How does a binder grip a surface that offers so few charges to pair with? The site considered here, on a secreted protein from Mycobacteriaceae, is built from short strands and loops rich in glycine, proline, alanine and serine, with a few aromatic rings among them. Much of what it presents is backbone and small side chains, which a binder must cover without crowding them or burying unpaired polar groups.

The target sequence: MALALASPAHAGPPSYGSNGVFNVSTNPRPGWTTASIEPGRYRVDQAPSMFPYQSAPGFWYRCHNFPCSPSYPGNLIASGGAIRDVPTFVDILPSDVAVALHNVTLTVAH

The starting binder, a nanobody: QVQLQESGGGLVQAGGSLRLSCAASGSIVRFAPMGWYRQAPGKQREFVAISLGTVTDYAGSVKGRFTISRDNAKNTVYLQMNSLEPEDTAVYYCNVNLDFKDYWGQGTQVTVSA

Modelled complex:
Amino acid sequence: MALALASPAHAGPPSYGSNGVFNVSTNPRPGWTTASIEPGRYRVDQAPSMFPYQSAPGFWYRCHNFPCSPSYPGNLIASGGAIRDVPTFVDILPSDVAVALHNVTLTVAH
Amino acid sequence: QVQLQESGGGLVQAGGSLRLSCAASGSIVRFAPMGWYRQAPGKQREFVAISLGTVTDYAGSVKGRFTISRDNAKNTVYLQMNSLEPEDTAVYYCNVNLDFKDYWGQGTQVTVSA
Repeated sequence: MALALASPAHAGPPSYGSNGVFNVSTNPRPGWTTASIEPGRYRVDQAPSMFPYQSAPGFWYRCHNFPCSPSYPGNLIASGGAIRDVPTFVDILPSDVAVALHNVTLTVAH
Repeated sequence: QVQLQESGGGLVQAGGSLRLSCAASGSIVRFAPMGWYRQAPGKQREFVAISLGTVTDYAGSVKGRFTISRDNAKNTVYLQMNSLEPEDTAVYYCNVNLDFKDYWGQGTQVTVSA
């Protein structure tokens, strides 16, 4: 079970991550076995680390289906990540099925 | 399971260049983050460069001198190292992350003499 909250609060700028696989849903509900994220534009930030110069930048995948992993490349739409000192963004579409996060935090952006 | 095979290390004079290669098993390279780390004697392993899709990033100490690239047909990532300095002396390790697990090569020694 993903450690992210099953139904993250929608008030204010919700934040997802820093690790996990999220179901893309316009109506996320408590009690899902997979954490959910709404479609939208998100700012990508590197997750905090005790040793930031020793860690690779974090990354994300957008997926057509589960499993959401490069081990199943036919399920992948796109990949990207954080860049040091330069903001990056990801657009999660209503047609996406899943998003996988590895050491990044996604925060709703406007 | 993935296996990584590094090559291209060696001894070079300061100001010189080397190109490291890392071949990965399987056909997973296109979307997977692949990168390079290095470890100098007595120091902790540190990030050097990463390639993930169209995104690349570098440690500040190598930016502008090192270039990472990929050949997805060969399932291989490269590190072009130019303007080498003695401080670049280290064992260089290739890395890929799959399903929350990091895979590492055996390392290749780069030694930059003054």

Residues are numbered sequentially along each chain, not by an antibody scheme. Every structure and outcome here is a model's prediction, untested by experiment. Each round mutates the best design so far, called the parent, and is judged against it.

## Round 1: Pro33Arg

Pro33Arg, in the binder's CDR1, is predicted to weaken binding. The proline rests against the target's Phe59, whereas the arginine variant cannot be placed with confidence. Trading a compact ring for a long, charged chain may unsettle the fit in this parent, which is kept.

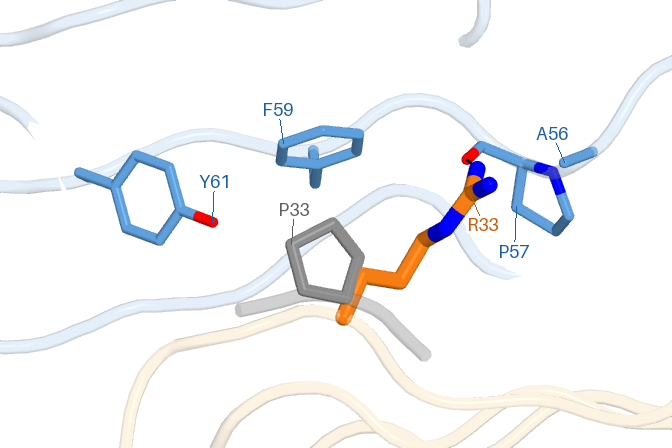
Pro33Arg near the target's Pro57, Phe59 and Tyr61, with the old side chain gray, the new one orange and target residues blue. Throughout, dashed lines are the polar contacts of just the one model drawn; the discussion ignores those that don't recur across predictions.

## Round 2: Pro33Tyr

Pro33Tyr leaves predicted binding about the same. The tyrosine keeps the contact with the target's Phe59, adds Pro57 and Gly58, and hydrogen-bonds to the Gly58 backbone. But the nanobody shifts, gaining contacts through CDR1 and CDR3 while its framework residues Tyr37, Gln44 and Phe47 each give some up. Gains and losses seem to cancel, and proline stays.

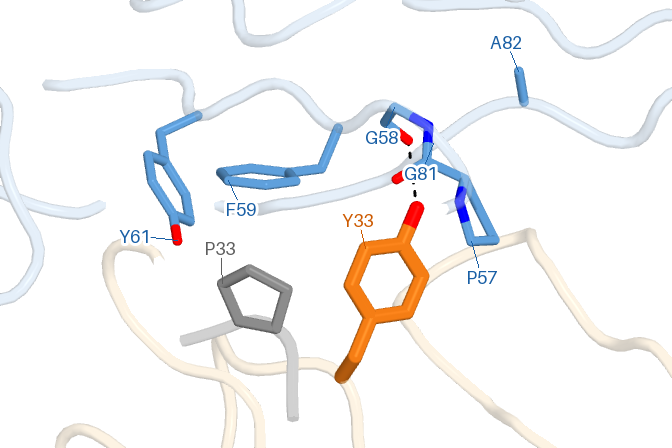
Pro33Tyr beside the target's Pro57, Gly58 and Phe59.

## Round 3: Asp57Trp

With Asp57Trp in CDR2, the design is less likely to bind, by the model. The aspartate lies against the target's Pro57 and Ile83, and holds Arg84 through a salt bridge and a hydrogen bond to its backbone. Tryptophan lacks the charge and needs far more room, either of which could explain why no reliable pose emerges. The mutation is dropped.

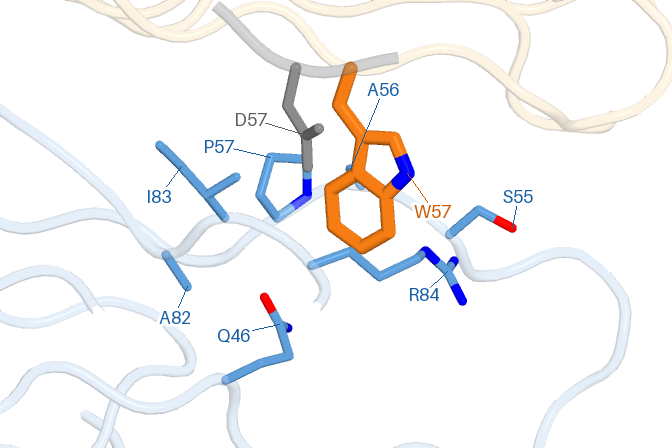
Asp57Trp with the target's Pro57, Ile83 and Arg84.

## Round 4: Ile50Pro

Ile50Pro, also in CDR2, is predicted to weaken binding sharply. Isoleucine makes a nonpolar contact with the target's Pro57, and the variant has no dependable placement. Proline removes a backbone NH and restricts the chain, so the damage may extend to the nanobody's own structure. Isoleucine remains.

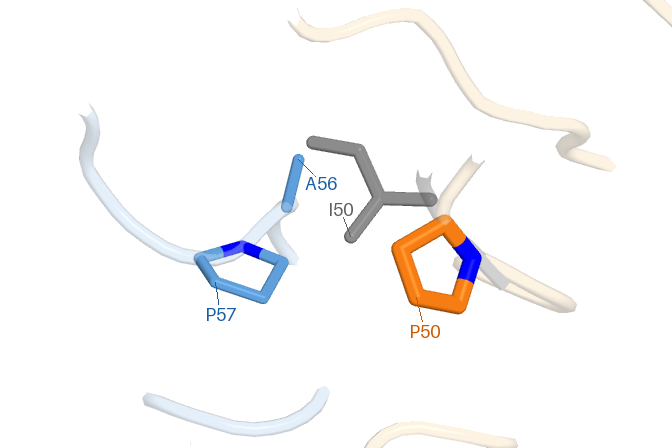
Ile50Pro next to the target's Ala56 and Pro57.

## Round 5: Tyr58Asn + Phe100Leu

Tyr58Asn + Phe100Leu makes little difference to predicted binding. In CDR2, tyrosine only grazes the target's Arg84, and asparagine finds no lasting partner. In CDR3, leucine keeps phenylalanine's contact with the target's His102 but loses Gly20, while the binder's Phe31 picks up the target's Ser79. The separate effects are unknown, and neither mutation is adopted.

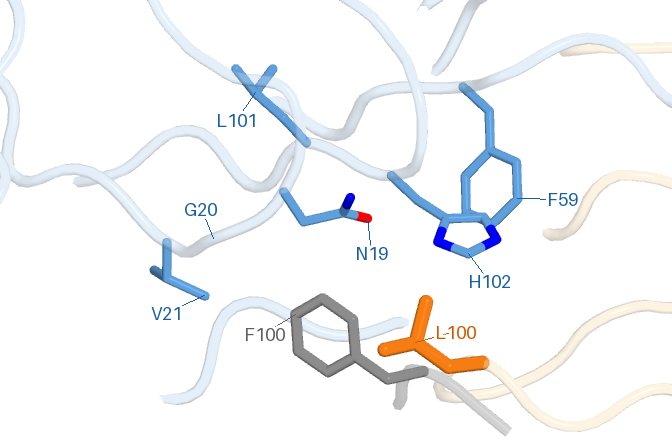
Phe100Leu near the target's Gly20 and His102.

## Round 6: Ile50Val + Asn97Asp

The model rates Ile50Val + Asn97Asp less likely to bind, and its docking becomes uncertain. Valine shortens the side chain that meets the target's Pro57. In CDR3, aspartate puts a negative charge where neutral asparagine meets the target's Phe59. Either a looser fit or a charge beside that ring could be responsible, and both mutations are discarded.

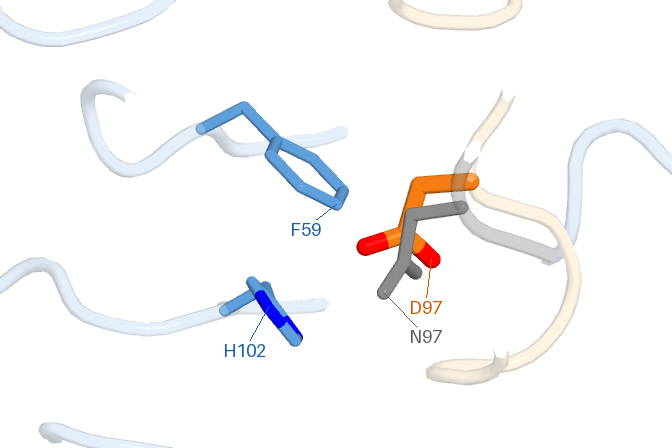
Asn97Asp with the target's Phe59 and His102.

## Round 7: Pro33Phe

Predicted binding weakens with Pro33Phe. Proline's contact with the target's Phe59 gives way to an arrangement the model cannot resolve. Tyrosine was tolerated here, so ring size alone is a poor explanation. Its hydroxyl may have helped it settle in a way phenylalanine cannot. The parent stands.

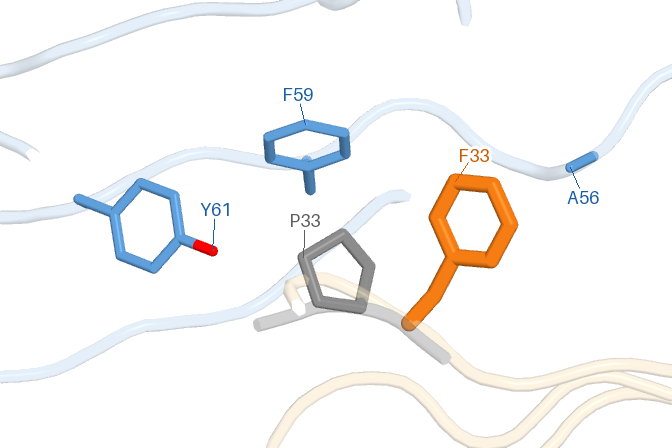
Pro33Phe near the target's Phe59 and Tyr61.

## Round 8: Val55Phe

Val55Phe, in CDR2, is predicted to strengthen binding. Valine reaches only the target's Ile83, while phenylalanine also covers Pro57, Gly80, Gly81 and Ala82. Glycines leave the backbone exposed, and a flat ring can lie close against it, which probably explains the gain.

The binder's Leu52 loses the target's Gly80, and its Asp57 loses the salt bridge to Arg84, so that charge pair appears dispensable here. This design becomes the parent.

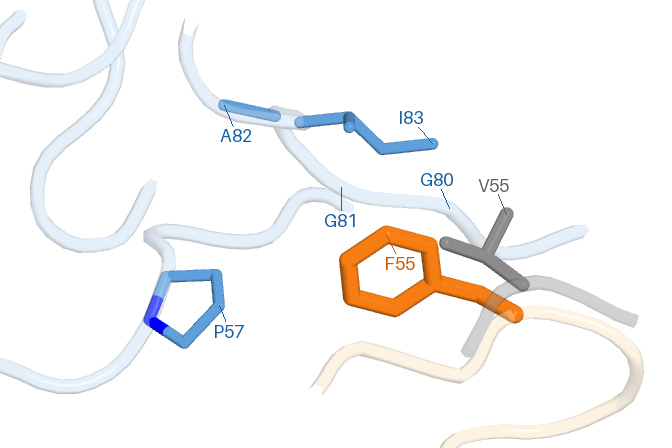
Val55Phe with the target's Pro57, Gly80, Gly81, Ala82 and Ile83.

## Round 9: Ile28Asn

Ile28Asn, in CDR1, has essentially no effect on predicted binding. Isoleucine just brushes the target's Pro70, and asparagine makes no consistent contact. A position at the rim probably has little to lose by turning polar. The mutation is not carried forward.

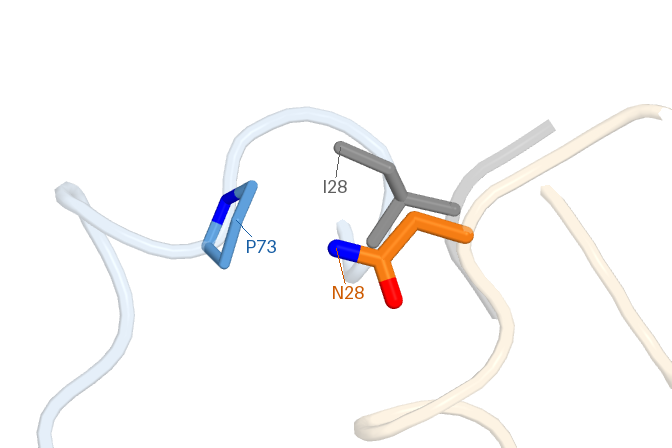
Ile28Asn with the target's Pro73.

## Round 10: Phe100Leu

On its own, Phe100Leu makes the current parent less likely to bind, by the model. Phenylalanine now spans the target's Gly20, Val21 and His102, and leucine retains only His102. The smaller side chain may cost more than in round 5 because there is more contact to lose, although Tyr58Asn also complicates that comparison. Phenylalanine is kept.

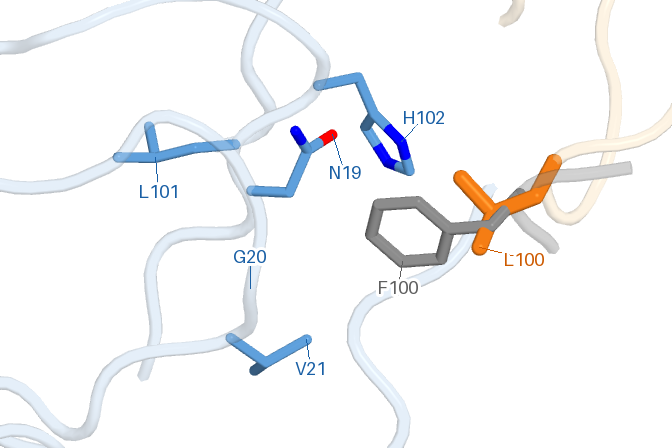
Phe100Leu beside the target's Gly20, Val21 and His102.

## Round 11: Pro33Met + Phe55Tyr

Pro33Met + Phe55Tyr is predicted to weaken binding greatly. Methionine still meets the target's Phe59, and its backbone hydrogen-bonds to the target's Tyr61. Tyrosine gains a hydrogen bond to the backbone of the target's Ala82 but loses Pro57 and Gly80, and the binder's Phe47 gains the target's Arg84.

The hydroxyl may pull the ring out of its seat, but the contacts hardly account for so large a drop, and neither mutation is tested alone. Both are rejected.

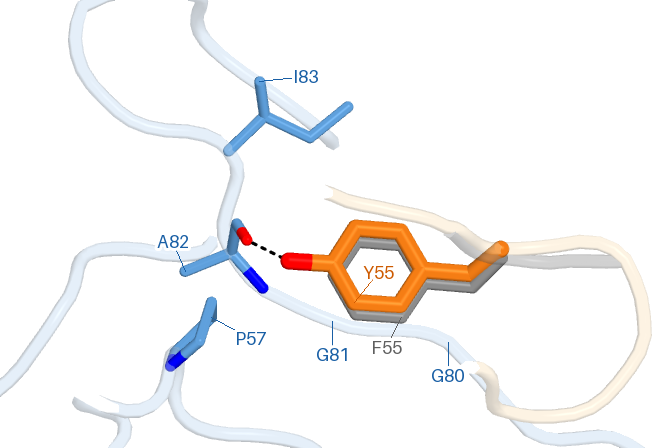
Phe55Tyr with the target's Pro57, Gly80, Gly81, Ala82 and Ile83.

## Round 12: Leu52Asn + Asp99Tyr

After Leu52Asn + Asp99Tyr, the model finds the design far less likely to bind and offers no trustworthy pose. Leucine, in CDR2, nestles against the target's Phe59, Tyr61 and Ser79. Aspartate, in CDR3, hydrogen-bonds to the target's Ser69 and Ser71. The pair puts a polar amide among aromatic rings and a bulky ring in place of a small hydrogen-bond acceptor. Either could be costly, and the parent is unchanged.

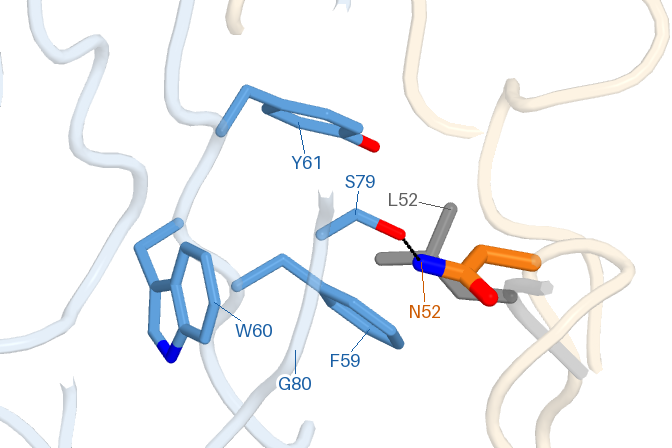
Leu52Asn near the target's Phe59, Tyr61 and Ser79.

## Round 13: Pro33Arg

Pro33Arg, made on the current parent, is predicted to strengthen binding. Arginine preserves the contact with the target's Phe59, and its backbone forms a hydrogen bond to the target's Tyr61. Unlike proline, it has a backbone NH to donate, and its long chain can lie along an aromatic ring.

The same mutation was unfavorable in round 1, and the two parents differ only by Val55Phe. That ring may seat the nanobody in a way that accommodates arginine. Arg33 joins the parent.

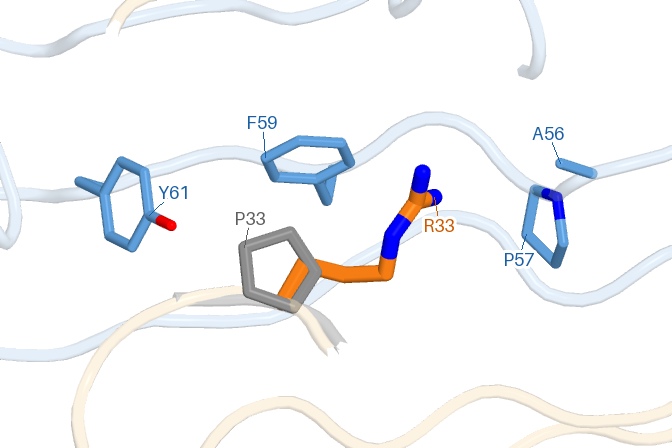
Pro33Arg beside the target's Phe59 and Tyr61.

## Round 14: Ala32Ser

Predicted binding holds roughly steady with Ala32Ser in CDR1. Both residues sit against the target's Pro70, and the added hydroxyl finds no hydrogen-bond partner on the target. Either small side chain seems to serve, so alanine stays.

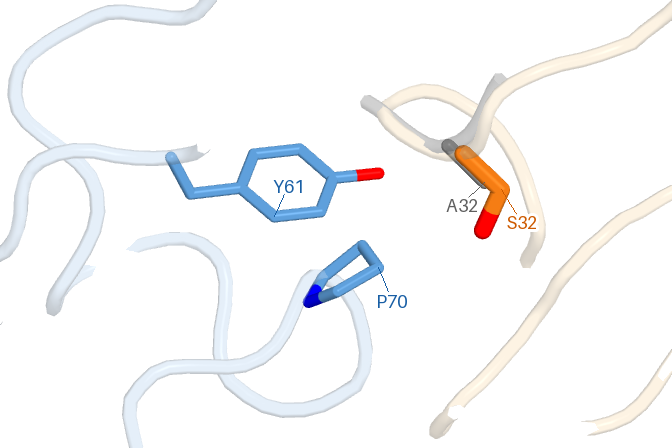
Ala32Ser near the target's Tyr61 and Pro70.

## Round 15: Phe31Met + Leu52Tyr

A large loss of binding is predicted for Phe31Met + Leu52Tyr, and the pose becomes unreliable. In CDR1, phenylalanine covers the target's Pro70, Pro73 and Leu76, a nonpolar patch that flexible methionine may fill less well. Tyrosine may be too large for leucine's place by the target's Phe59, Tyr61 and Ser79. The two effects cannot be separated, and neither mutation is kept.

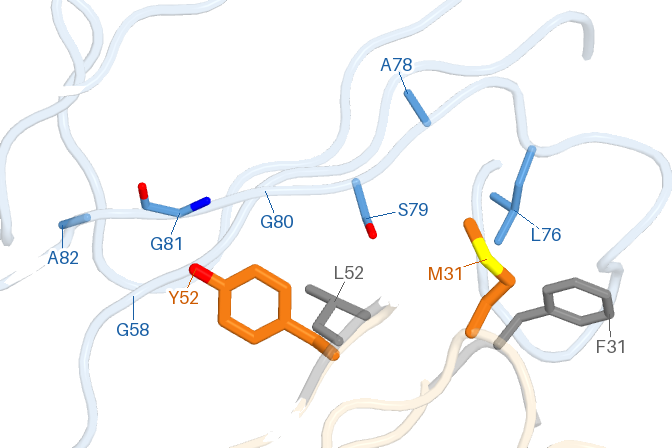
Leu52Tyr and Phe31Met with the target's Leu76, Ala78, Ser79 and Gly80.

## Round 16: Phe100Trp + Asp102Glu

Phe100Trp + Asp102Glu, both in CDR3, makes the design more likely to bind, by the model. Tryptophan keeps phenylalanine's contacts with the target's Gly20, Val21 and His102 and extends to its Asn19, Ala100 and Leu101. It also hydrogen-bonds to Asn19, His102 and the Leu101 backbone, although the binder's Asp99 loses its bond to the target's Ser71.

A broad ring system with an NH suits this mix of nonpolar and polar groups. Neither acid at binder position 102 touches the target consistently, so tryptophan is the likelier contributor, but it is not tested alone. Both mutations pass into the parent.

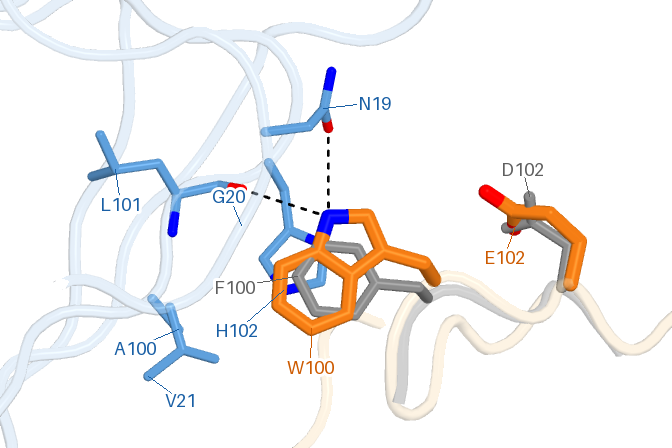
Phe100Trp and Asp102Glu with the target's Asn19, Gly20, Val21, Ala100, Leu101 and His102.

## Round 17: Arg33Trp + Trp100Val

Arg33Trp + Trp100Val is predicted to weaken binding severely, leaving no convincing complex. Valine is probably too short to span the target surface from Asn19 to His102, and its side chain cannot hydrogen-bond. Tryptophan at binder position 33 brings rigid bulk to where arginine lies against the target's Phe59. Either or both may be at fault, and the parent is retained.

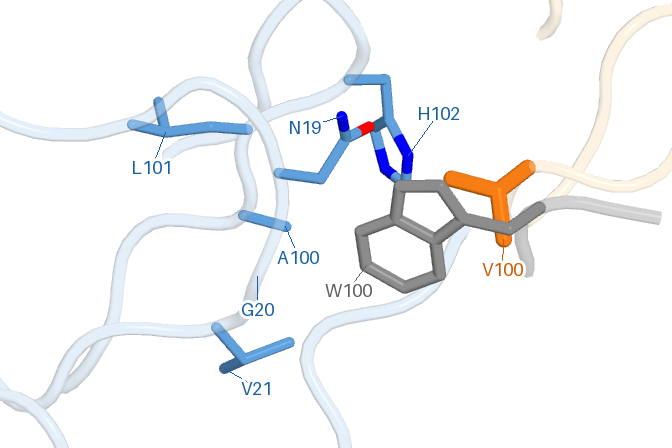
Trp100Val near the target's Asn19, Gly20, Val21, Ala100, Leu101 and His102.

## What this target wants

The best design comes from round 16 and carries Pro33Arg + Val55Phe + Phe100Trp + Asp102Glu. By the model, it is far more likely to bind than the starting nanobody, though its predicted interface is only moderately confident.

Its sequence: QVQLQESGGGLVQAGGSLRLSCAASGSIVRFARMGWYRQAPGKQREFVAISLGTFTDYAGSVKGRFTISRDNAKNTVYLQMNSLEPEDTAVYYCNVNLDWKEYWGQGTQVTVSA

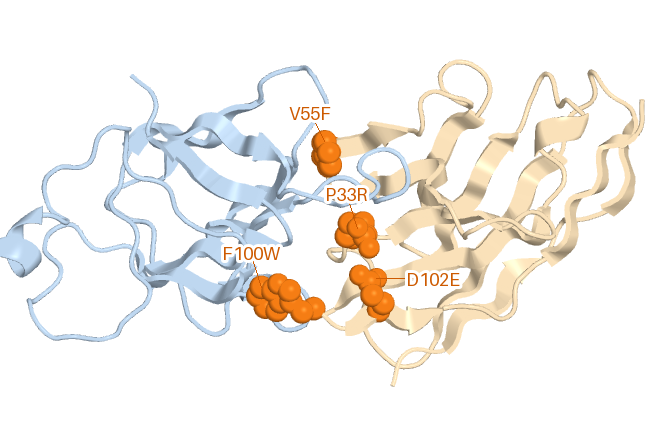
The whole final complex, with the target pale blue, the binder pale orange and side chains that differ from the start shown as orange spheres.

The predictions favor broad aromatic side chains where the target exposes backbone. Phenylalanine at binder position 55 covers the target's Gly80 to Ile83, the clearest gain from a single mutation because it holds without any earlier change. Tryptophan at binder position 100 combines surface coverage with hydrogen bonds around the target's Asn19 and His102. Once Phe55 is present, arginine is favored at binder position 33, against the target's Phe59.

Around these, the model favors keeping the binder's nonpolar contacts: Phe31 on the target's Pro70, Pro73 and Leu76, Phe47 and Ile50 on its Pro57, and Leu52 by its Phe59 and Tyr61. The binder's neutral Asn97 meets the target's Phe59, and its Asp99 hydrogen-bonds to the target's Ser69. Support for these choices comes mostly from contacts and paired mutations, so it is less direct. Binder positions 28 and 32 tolerate the polar replacements tried.

The predictions argue against proline at binder position 50, tryptophan at 57, phenylalanine at 33, and shrinking the ring at 100 once Phe55 is in place. Added hydrogen bonds do not guarantee better predicted binding, and a mutation disfavored in one parent can be favored after another part of the interface changes.